# Side-chain swaps in a minibinder against a SnoaL-like protein

The target was a SnoaL-like domain-containing protein from Alteromonadaceae.

Target sequence: MSSLSQLFFDDYARAYEQYDARAVADMYFVPAVIMSDERKNVYTTPEAIAEVIDDLMDRLQSIGAALCEAEVCQTMRLSENIMFSNVKWTFKNVQEQKLFSCFVSYTLQSEGESLKIIVSVIDDEERELERLLFTTA

Starting binder sequence: MDDDDDDEEDEEDEEFEELTERMMRQYSKYLKYADELFDEVAEKKDDDDDEEVEAILEFLEVIAQKFRLAKRKLERQLKRQRRR

A model of the two together, with the target as the first chain:
């Protein structure tokens, strides 16, 4: 049953579409780990997470991203309160043309009736995200 | 309910095995990243924030254990597939 994980990432996607960095940061546990091939950091405050997300949102806005779609491809329960989810993200412009896709793996922790992200790992094997978002420098 | 002729069945088994092995390589990479982050945080211990640093190190050990568990589940899936 992947509906809980899909609902969580649907809400995550809506917050990205609204460019609401604080709403996204509130979906993270503190501390949290965010990793990619190029960067690995532990974030110990909600403000640090929101700032990273706001920076990413600025870059998404600069390429015209308007729509954000999440597809949970795989999920595994590791314990009563811990799940992994592998999510395919697709970003589109206002004409609904695909800008890029990438995969992100998440470790989620249950807190009562809600989920929080403890770890995210960005998997950008084709380097699409890096080329698209970071080539203007 | 896939149609399982011999040629397509062999290709599907190879695709499933390849995906599973790729996922196992990804979790190995995640373990390597977690170890590197652990070492970076442990070096900051010289800055006299021992309680906070120790809590973060403990958290990273928990994360590494979860990645090992994910690898084990993938290994089980691969063994089941090969036994059929």
């Amino acid at each position: 049953m992947s509906s809980l994980s899909q609902l969580f990432f649907d809400d995550y996607a809506r917050a990205y579409e609204q460019y609401d960095a604080r709403a996204v940061a509130d979906m993270y546990f503190v501390p949290a780990v965010i990793m990619s091939d190029e960067r690995k950091n532990v974030y110990t405050t909600p403000e640090a997470i929101a700032e990273v997300i706001d920076d990413l949102m600025d870059r998404l806005q600069s390429i015209g991203a308007a729509l954000c779609e999440a597809e949970v491809c795989q999920t595994m329960r590791l314990s009563e309160n811990i799940m992994f989810s592998n999510v395919k993200w697709t970003f589109k412009n206002v004409q609904e043309q695909k800008l890029f896709s990438c995969f992100v793996s998440y470790t989620l922790q249950s807190e009562g009736e809600s989920l929080k992200i403890i770890v995210s790992v960005i998997d950008d094997e084709e380097r699409e995200l890096e080329r698209l978002l970071f080539t203007t420098a | 309910m896939d149609d399982d002729d011999d040629d397509e069945e062999d290709e599907e088994d190879e695709e499933f095995e390849e995906l599973t092995e790729r996922m196992m390589r990804q979790y190995s990479k995640y373990l390597k990243y977690a170890d590197e982050l652990f070492d970076e945080v442990a070096e900051k211990k010289d800055d006299d924030d021992d309680e906070e640093v120790e809590a973060i190190l403990e958290f990273l050990e928990v994360i590494a254990q979860k990645f090992r568990l994910a690898k084990r589940k993938l290994e089980r899936q691969l063994k089941r597939q090969r036994r059929r």

All structures and changes in binding were predicted by computation, and none was confirmed by measurement.

Trial 1. E15R reversed a charge in helix 1 of the starting binder, the first incumbent, which could not be placed reliably on the target and so had no assignable contacts. The predicted change in binding was negligible. The variant's placement was also uncertain, and the swap was dropped.

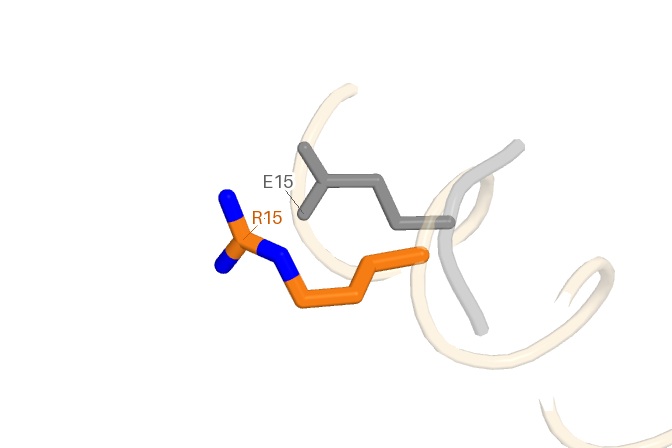
E15R, with the old binder overlaid on the new pose, the old side chain gray and the new one orange; no target residue (otherwise blue) is near enough to draw. Dashes in these pictures mark polar contacts in a single prediction; the text follows the consensus of the predictions, so the two can differ.

Trial 2. Y33D replaced an aromatic ring in helix 1 with a short acidic side chain. The target was predicted to find this variant an essentially unchanged partner. No dependable binding mode emerged, and the incumbent stayed.

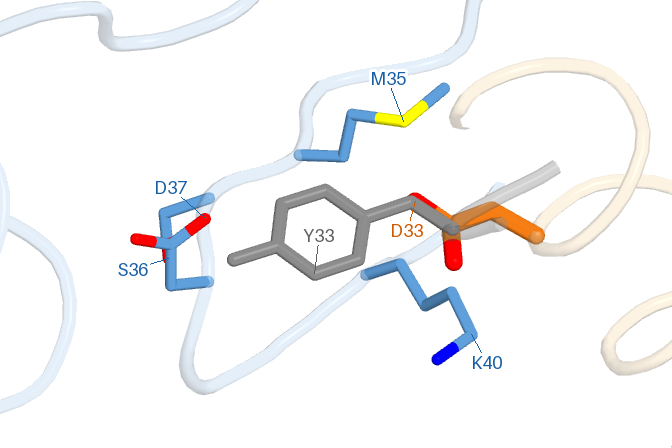
Y33D with target Met35, Ser36, Asp37 and Lys40.

Trial 3. E36R+L60W reversed a charge in helix 1 and enlarged a hydrophobic residue in helix 2. The modelled effect, relative to the incumbent, was to reduce binding. There were no trustworthy contacts to explain the loss, and the pair was discarded.

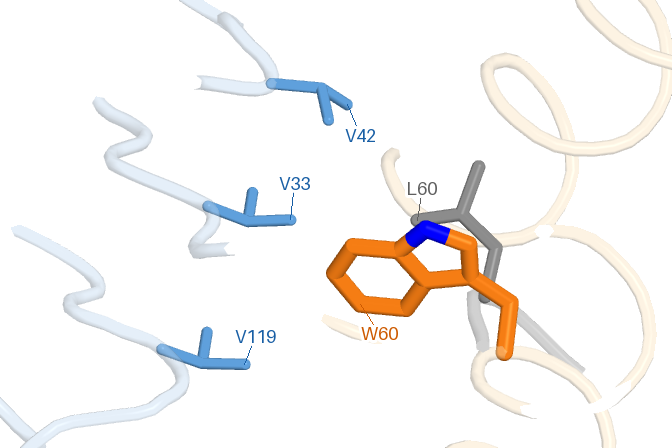
L60W with target Val33, Val42 and Val119.

Trial 4. F59Q+I63A made one hydrophobic residue of helix 2 polar and shortened another. With both included, the binder was expected to underperform the incumbent, and neither was kept. Removing nonpolar surface may have been costly, but no reliable complex was available to show this.

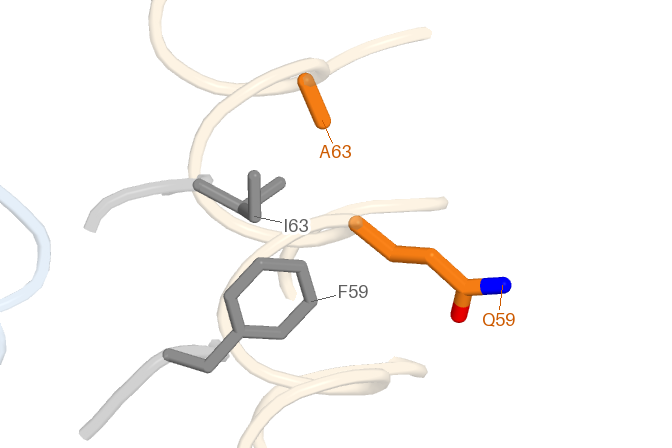
F59Q+I63A, with the old binder overlaid on the new pose and no target residue near enough to draw.

Trial 5. V41A+L69I+K73A trimmed a valine in helix 1 and, in helix 2, altered a leucine's branching and removed a positive charge. The model suggested that affinity remained about where it was. The binder still lacked a definite position, and the incumbent stood.

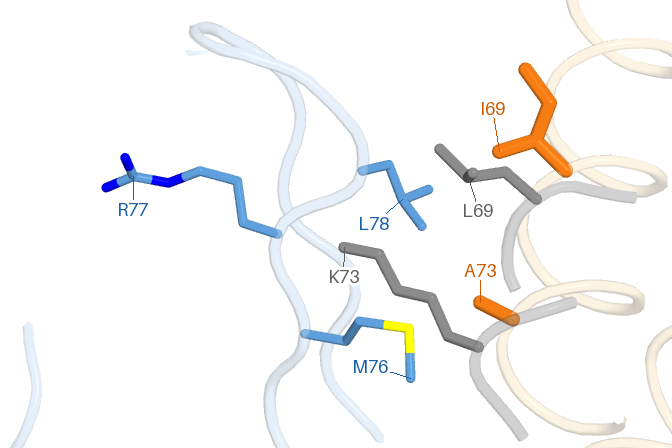
K73A and L69I with target Met76, Arg77 and Leu78.

Trial 6. Q26Y+L74V put an aromatic ring on helix 1 and a smaller hydrophobic residue on helix 2. The computed difference in binding was close to none. The interface remained unresolved, and the swaps were set aside.

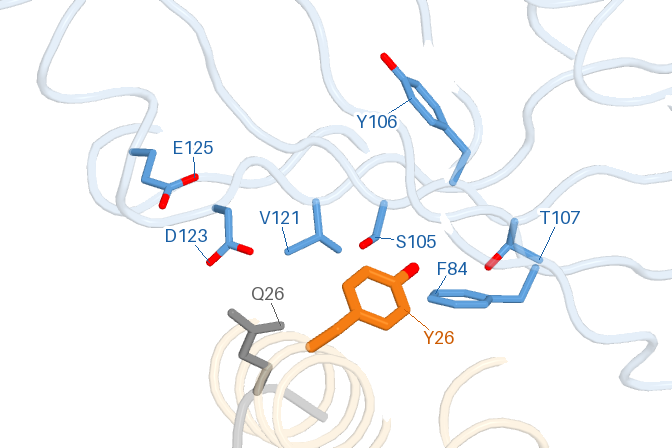
Q26Y with target residues including Phe84, Ser105, Val121 and Asp123.

Trial 7. Y33D+I63R+K66T combined the helix 1 aspartate with two helix 2 swaps, one adding a positive charge and one removing it. The variant was predicted to be a looser partner for the target and was rejected. Without a credible pose, the loss could not be traced to any contact.

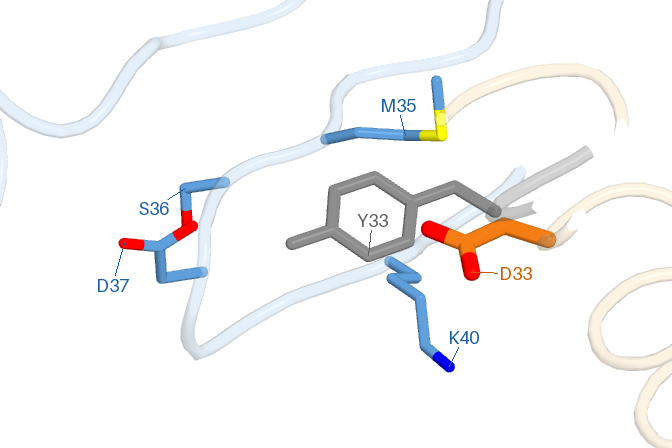
Y33D beside target Met35, Ser36, Asp37 and Lys40.

Trial 8. L19I+Y30H+A70L changed two residues in helix 1 and enlarged an alanine in helix 2, none with established contacts. Their predicted effect was to improve binding, and the variant became the incumbent. The binder now had a defined pose, in which its Ile19 grazed target Gln74 and Asn86, its His30 lay against target Met35 and Val121, and its Leu70 rested on target Met76, Leu78 and Phe84. Leucine plausibly covered this hydrophobic patch on the target's strands better than alanine could, although no swap was tested alone.

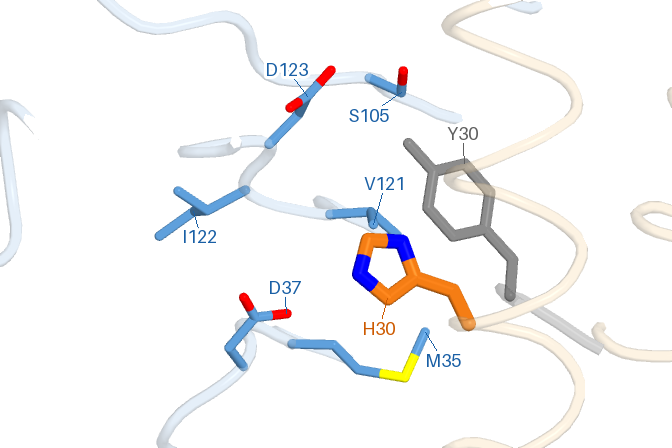
Y30H with target residues including Met35, Asp37, Val121 and Asp123.

Trial 9. F16L+L60F altered binder Phe16 in helix 1, which lightly touched target Gln74, and binder Leu60 in helix 2, which sat against target Val42. With this pair, the binder was expected to fall far behind the incumbent, which was retained. The pose became uncertain again. A rigid ring may have fitted poorly at binder position 60, where tryptophan had also accompanied a loss, but the two swaps were not separated.

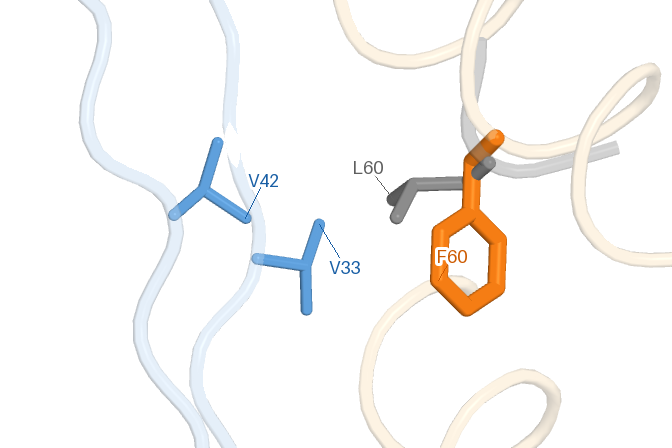
L60F with target Val33 and Val42.

Trial 10. M23N+Q26N shortened two helix 1 residues: Met23, which lay on target Gln74, Phe84 and Asn86, and Gln26, which lay on target Asp123. The model put affinity higher than before, and both swaps were carried forward. Binder Asn23 hydrogen-bonded to target Gln74, Asn86 and Ser105 while keeping contact with Phe84, and binder Asn26 hydrogen-bonded to target Asp123. Target Gln74 also gained packing from binder Ile19 and a hydrogen bond from binder Thr20. Small amides, which both donate and accept hydrogen bonds, probably suited this polar part of the sheet.

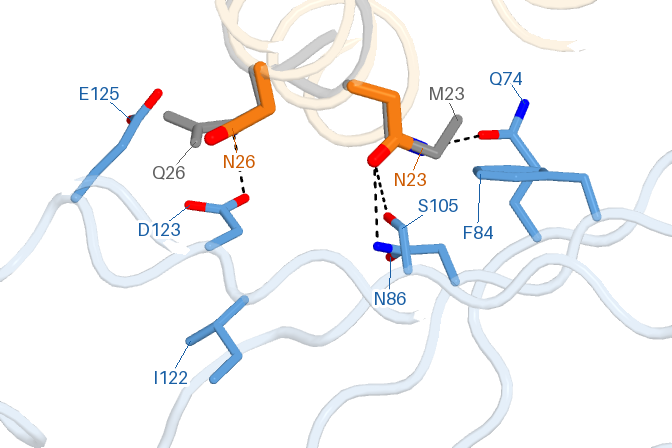
M23N+Q26N with target residues including Gln74, Phe84, Asn86, Ser105 and Asp123.

Trial 11. E40P replaced binder Glu40 in helix 1, which formed a salt bridge with target Lys40. The predicted change in binding was a large decrease, and the swap was rejected. The variant could no longer be placed reliably. Proline removed the charge pair and, lacking a backbone amide hydrogen, may also have disturbed the helix.

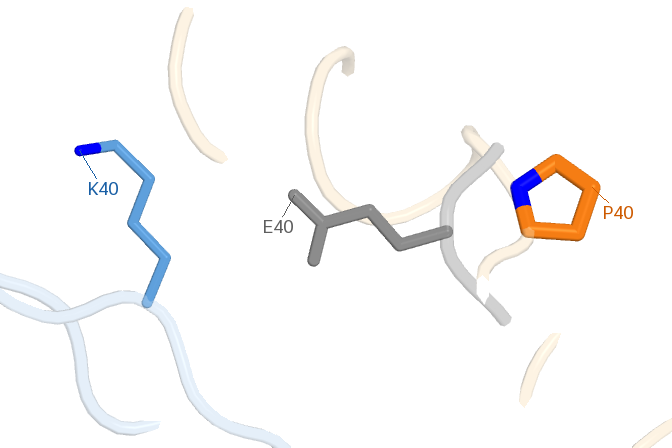
E40P with target Lys40.

Trial 12. E40W exchanged the same salt-bridging glutamate for a large aromatic residue. The target was predicted to find this a far looser partner, so the glutamate stayed. Again no dependable pose remained. Because tryptophan fits a helix much more readily than proline, loss of the acid facing target Lys40 was the simplest explanation covering both results.

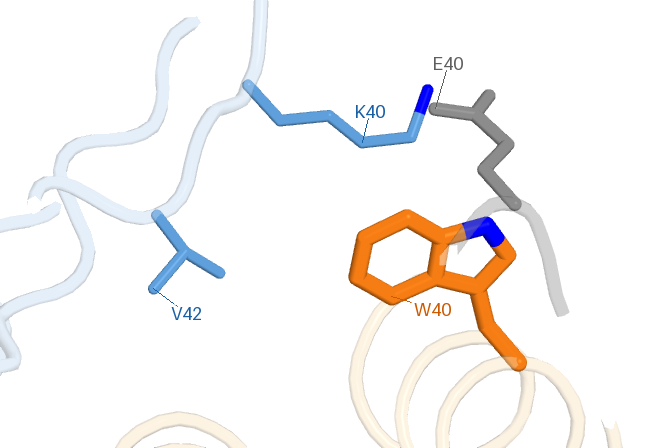
E40W, overlaid on the earlier design's pose, with target Lys40 and Val42.

Trial 13. R22E+E40K+K73E reversed three charges. In helix 1, binder Arg22 lay on target Phe103 and formed salt bridges with target Asp123, Glu125 and Glu126, while binder Glu40 paired with target Lys40. In helix 2, binder Lys73 contacted target Leu78 and hydrogen-bonded to the backbone of target Arg77. The modelled effect was to reduce binding sharply, and the set was discarded. The defined pose disappeared, plausibly because two of the swaps turned attraction into repulsion, though their individual shares were unknown.

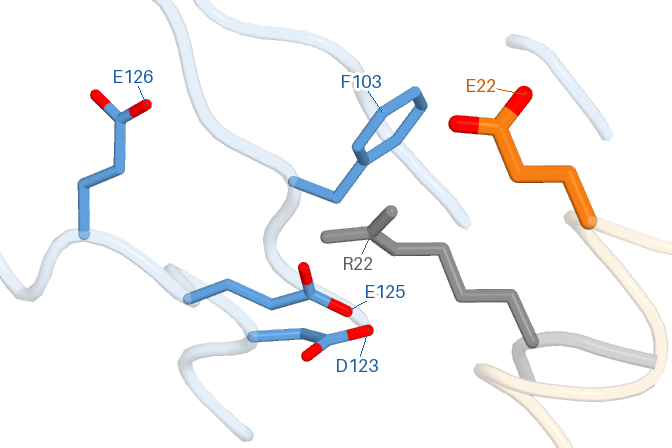
R22E with target Phe103, Asp123, Glu125 and Glu126.

Trial 14. R22E+A34D placed acids in helix 1 at Arg22, the partner of the target's acidic cluster, and at Ala34, which just reached target Met35. With both present, the binder was expected to underperform the incumbent by a wide margin, and neither was adopted. Its placement became unreliable. Repulsion at binder position 22 would fit this trial and the previous one, but a charge beside the target's methionine could also have contributed.

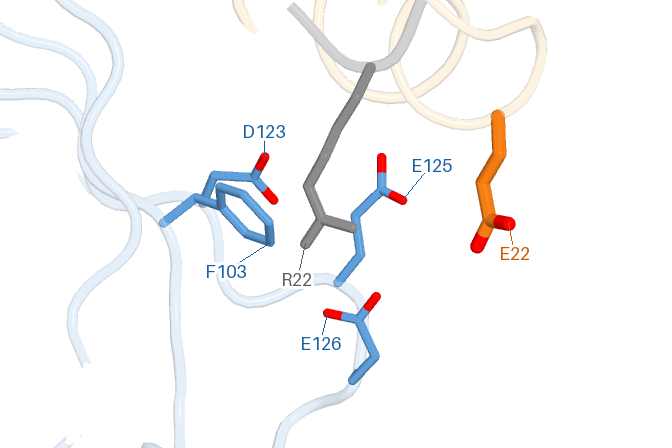
R22E, overlaid on the earlier design's pose, with target Phe103, Asp123, Glu125 and Glu126.

Trial 15. Y27W+E52Q changed binder Tyr27 in helix 1, which rested on target Phe84, Ser105 and Val121, and binder Glu52 in helix 2, which skimmed target Thr44. The model left affinity far lower than before, and the incumbent stood. Binder Gln52 kept the marginal contact, but Trp27 retained only target Phe84. Binder Thr20 lost its hydrogen bond to target Gln74, and binder Asn23 and Leu37 lost packing against target Phe84 and Lys40, respectively. The larger ring probably displaced its neighbours, although it was not tested alone.

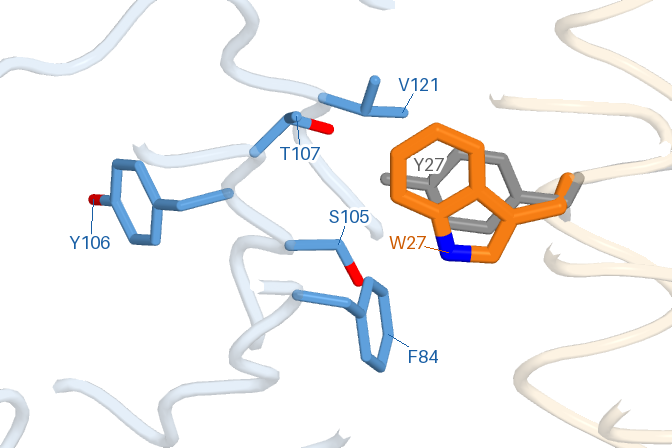
Y27W with target Phe84, Ser105, Tyr106, Thr107 and Val121.

Trial 16. F16M substituted a flexible side chain for binder Phe16, which by then packed against target Gln74. The computed change in binding was a large increase, and the variant became the incumbent. Binder Met16 only brushed target Cys73 and Gln74, while binder Tyr33 gained a hydrogen bond to the backbone of target Asp37. Removing the ring may have let helix 1 settle better, but these modest contact changes did not explain the size of the gain.

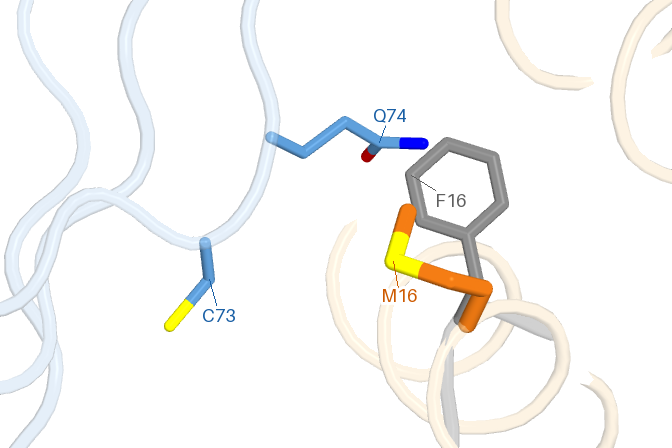
F16M with target Cys73 and Gln74.

Trial 17. N23F+K73L made two polar residues hydrophobic. Binder Asn23 hydrogen-bonded to target Gln74 and Asn86 and touched Phe84, while binder Lys73 engaged target Leu78 and the Arg77 backbone. The variant was predicted to be a much looser partner and was dropped. Binder Phe23 lay on target Phe84 and Ser105, both of which binder Tyr27 lost, and binder Leu73 met target Met76. Binder Tyr33 traded its hydrogen bond to target Asp37 for packing, although binder Asn26 regained one to target Asp123. Lost polar contacts and competition between the two rings were plausible causes.

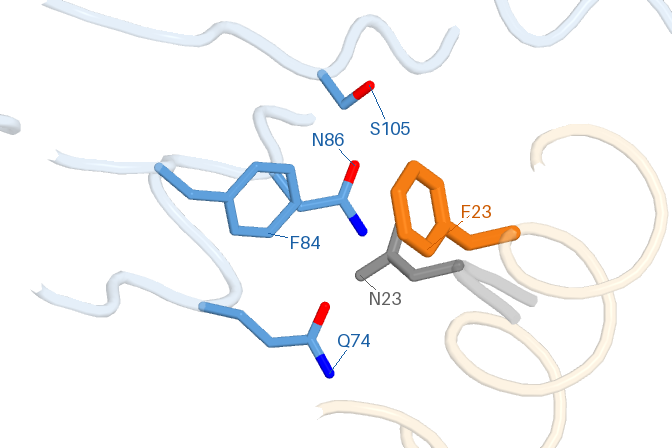
N23F with target Gln74, Phe84, Asn86 and Ser105.

Trial 18. A34M+L60W enlarged binder Ala34 and Leu60, then in light contact with target Met35 and Val33, respectively. The predicted effect was to weaken binding greatly, and the pair was rejected. No reliable pose survived. Every variant with an aromatic residue at binder position 60 or a larger residue at 34 had fared worse, suggesting limited room, but each had carried another swap.

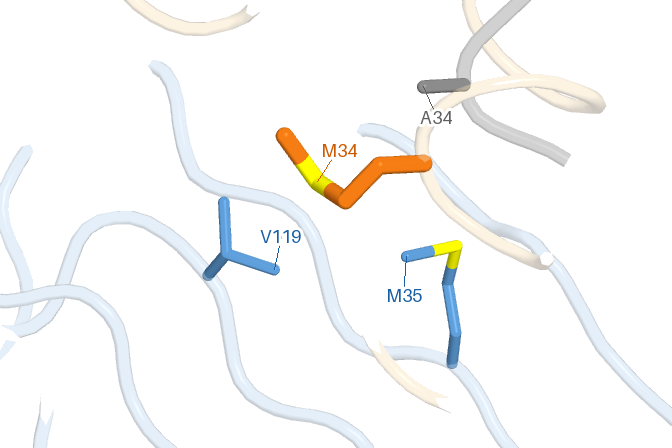
A34M with target Met35 and Val119.

Trial 19. Y33D+K66N replaced binder Tyr33, which lay on target Met35 and Lys40 and hydrogen-bonded to the Asp37 backbone, and binder Lys66 in helix 2, which contacted target Leu78 and Ile82. With these swaps, the binder was expected to outbind the incumbent, and both were kept. Binder Asp33 still touched target Met35 and Lys40 and formed a salt bridge with the latter, while binder Asn66 retained only target Leu78. Binder Ile63 lost contact with target Ile118, and binder Lys73 lost its hydrogen bond to target Arg77. The new charge pair may have outweighed these losses. Y33D had brought no predicted gain in trials 2 and 7, so any benefit presumably depended on an established pose or on K66N.

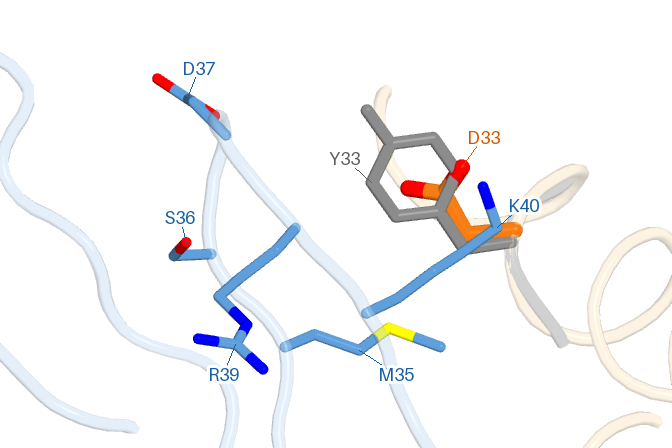
Y33D with target Met35, Ser36, Asp37, Arg39 and Lys40.

The best design overall carried F16M+L19I+M23N+Q26N+Y30H+Y33D+K66N+A70L. It had a confidently modelled interface and was predicted to bind far better than the start.

Final binder sequence: MDDDDDDEEDEEDEEMEEITERNMRNYSKHLKDADELFDEVAEKKDDDDDEEVEAILEFLEVIAQNFRLLKRKLERQLKRQRRR

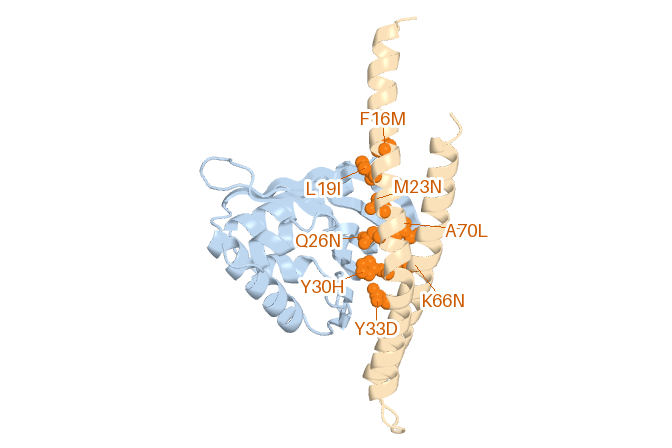
The final complex, with the target pale blue, the binder pale orange and side chains that differ from the start as orange spheres.

The predictions favored two helices laid across the target's strands, with helix 2 supplying mostly hydrophobic packing. Binder Leu70 covered target Leu78 and Phe84, while binder Ile56, Phe59, Leu60, Ile63 and Phe67 covered a surface including target Val33, Met35, Val42 and Val119. On helix 1, they favored a small amide at position 23 facing target Gln74 and Asn86, another at 26 facing target Asp123, tyrosine at 27 and histidine at 30 around target Val121, and methionine over phenylalanine at 16. Only that last preference came from a gain by a single swap.

The predictions also favored complementary charges: binder Arg22 against target Asp123, Glu125 and Glu126, and binder acids at 33 and 36 against target Lys40. Binder Glu40 tolerated neither single replacement, although its salt bridge was not among the final contacts. The models disfavored variants that reversed the charges at binder positions 22 or 40, placed bulkier residues at 23, 27, 34 or 60, or stripped hydrophobic side chains from 59 and 63, with most of this evidence coming from combined swaps.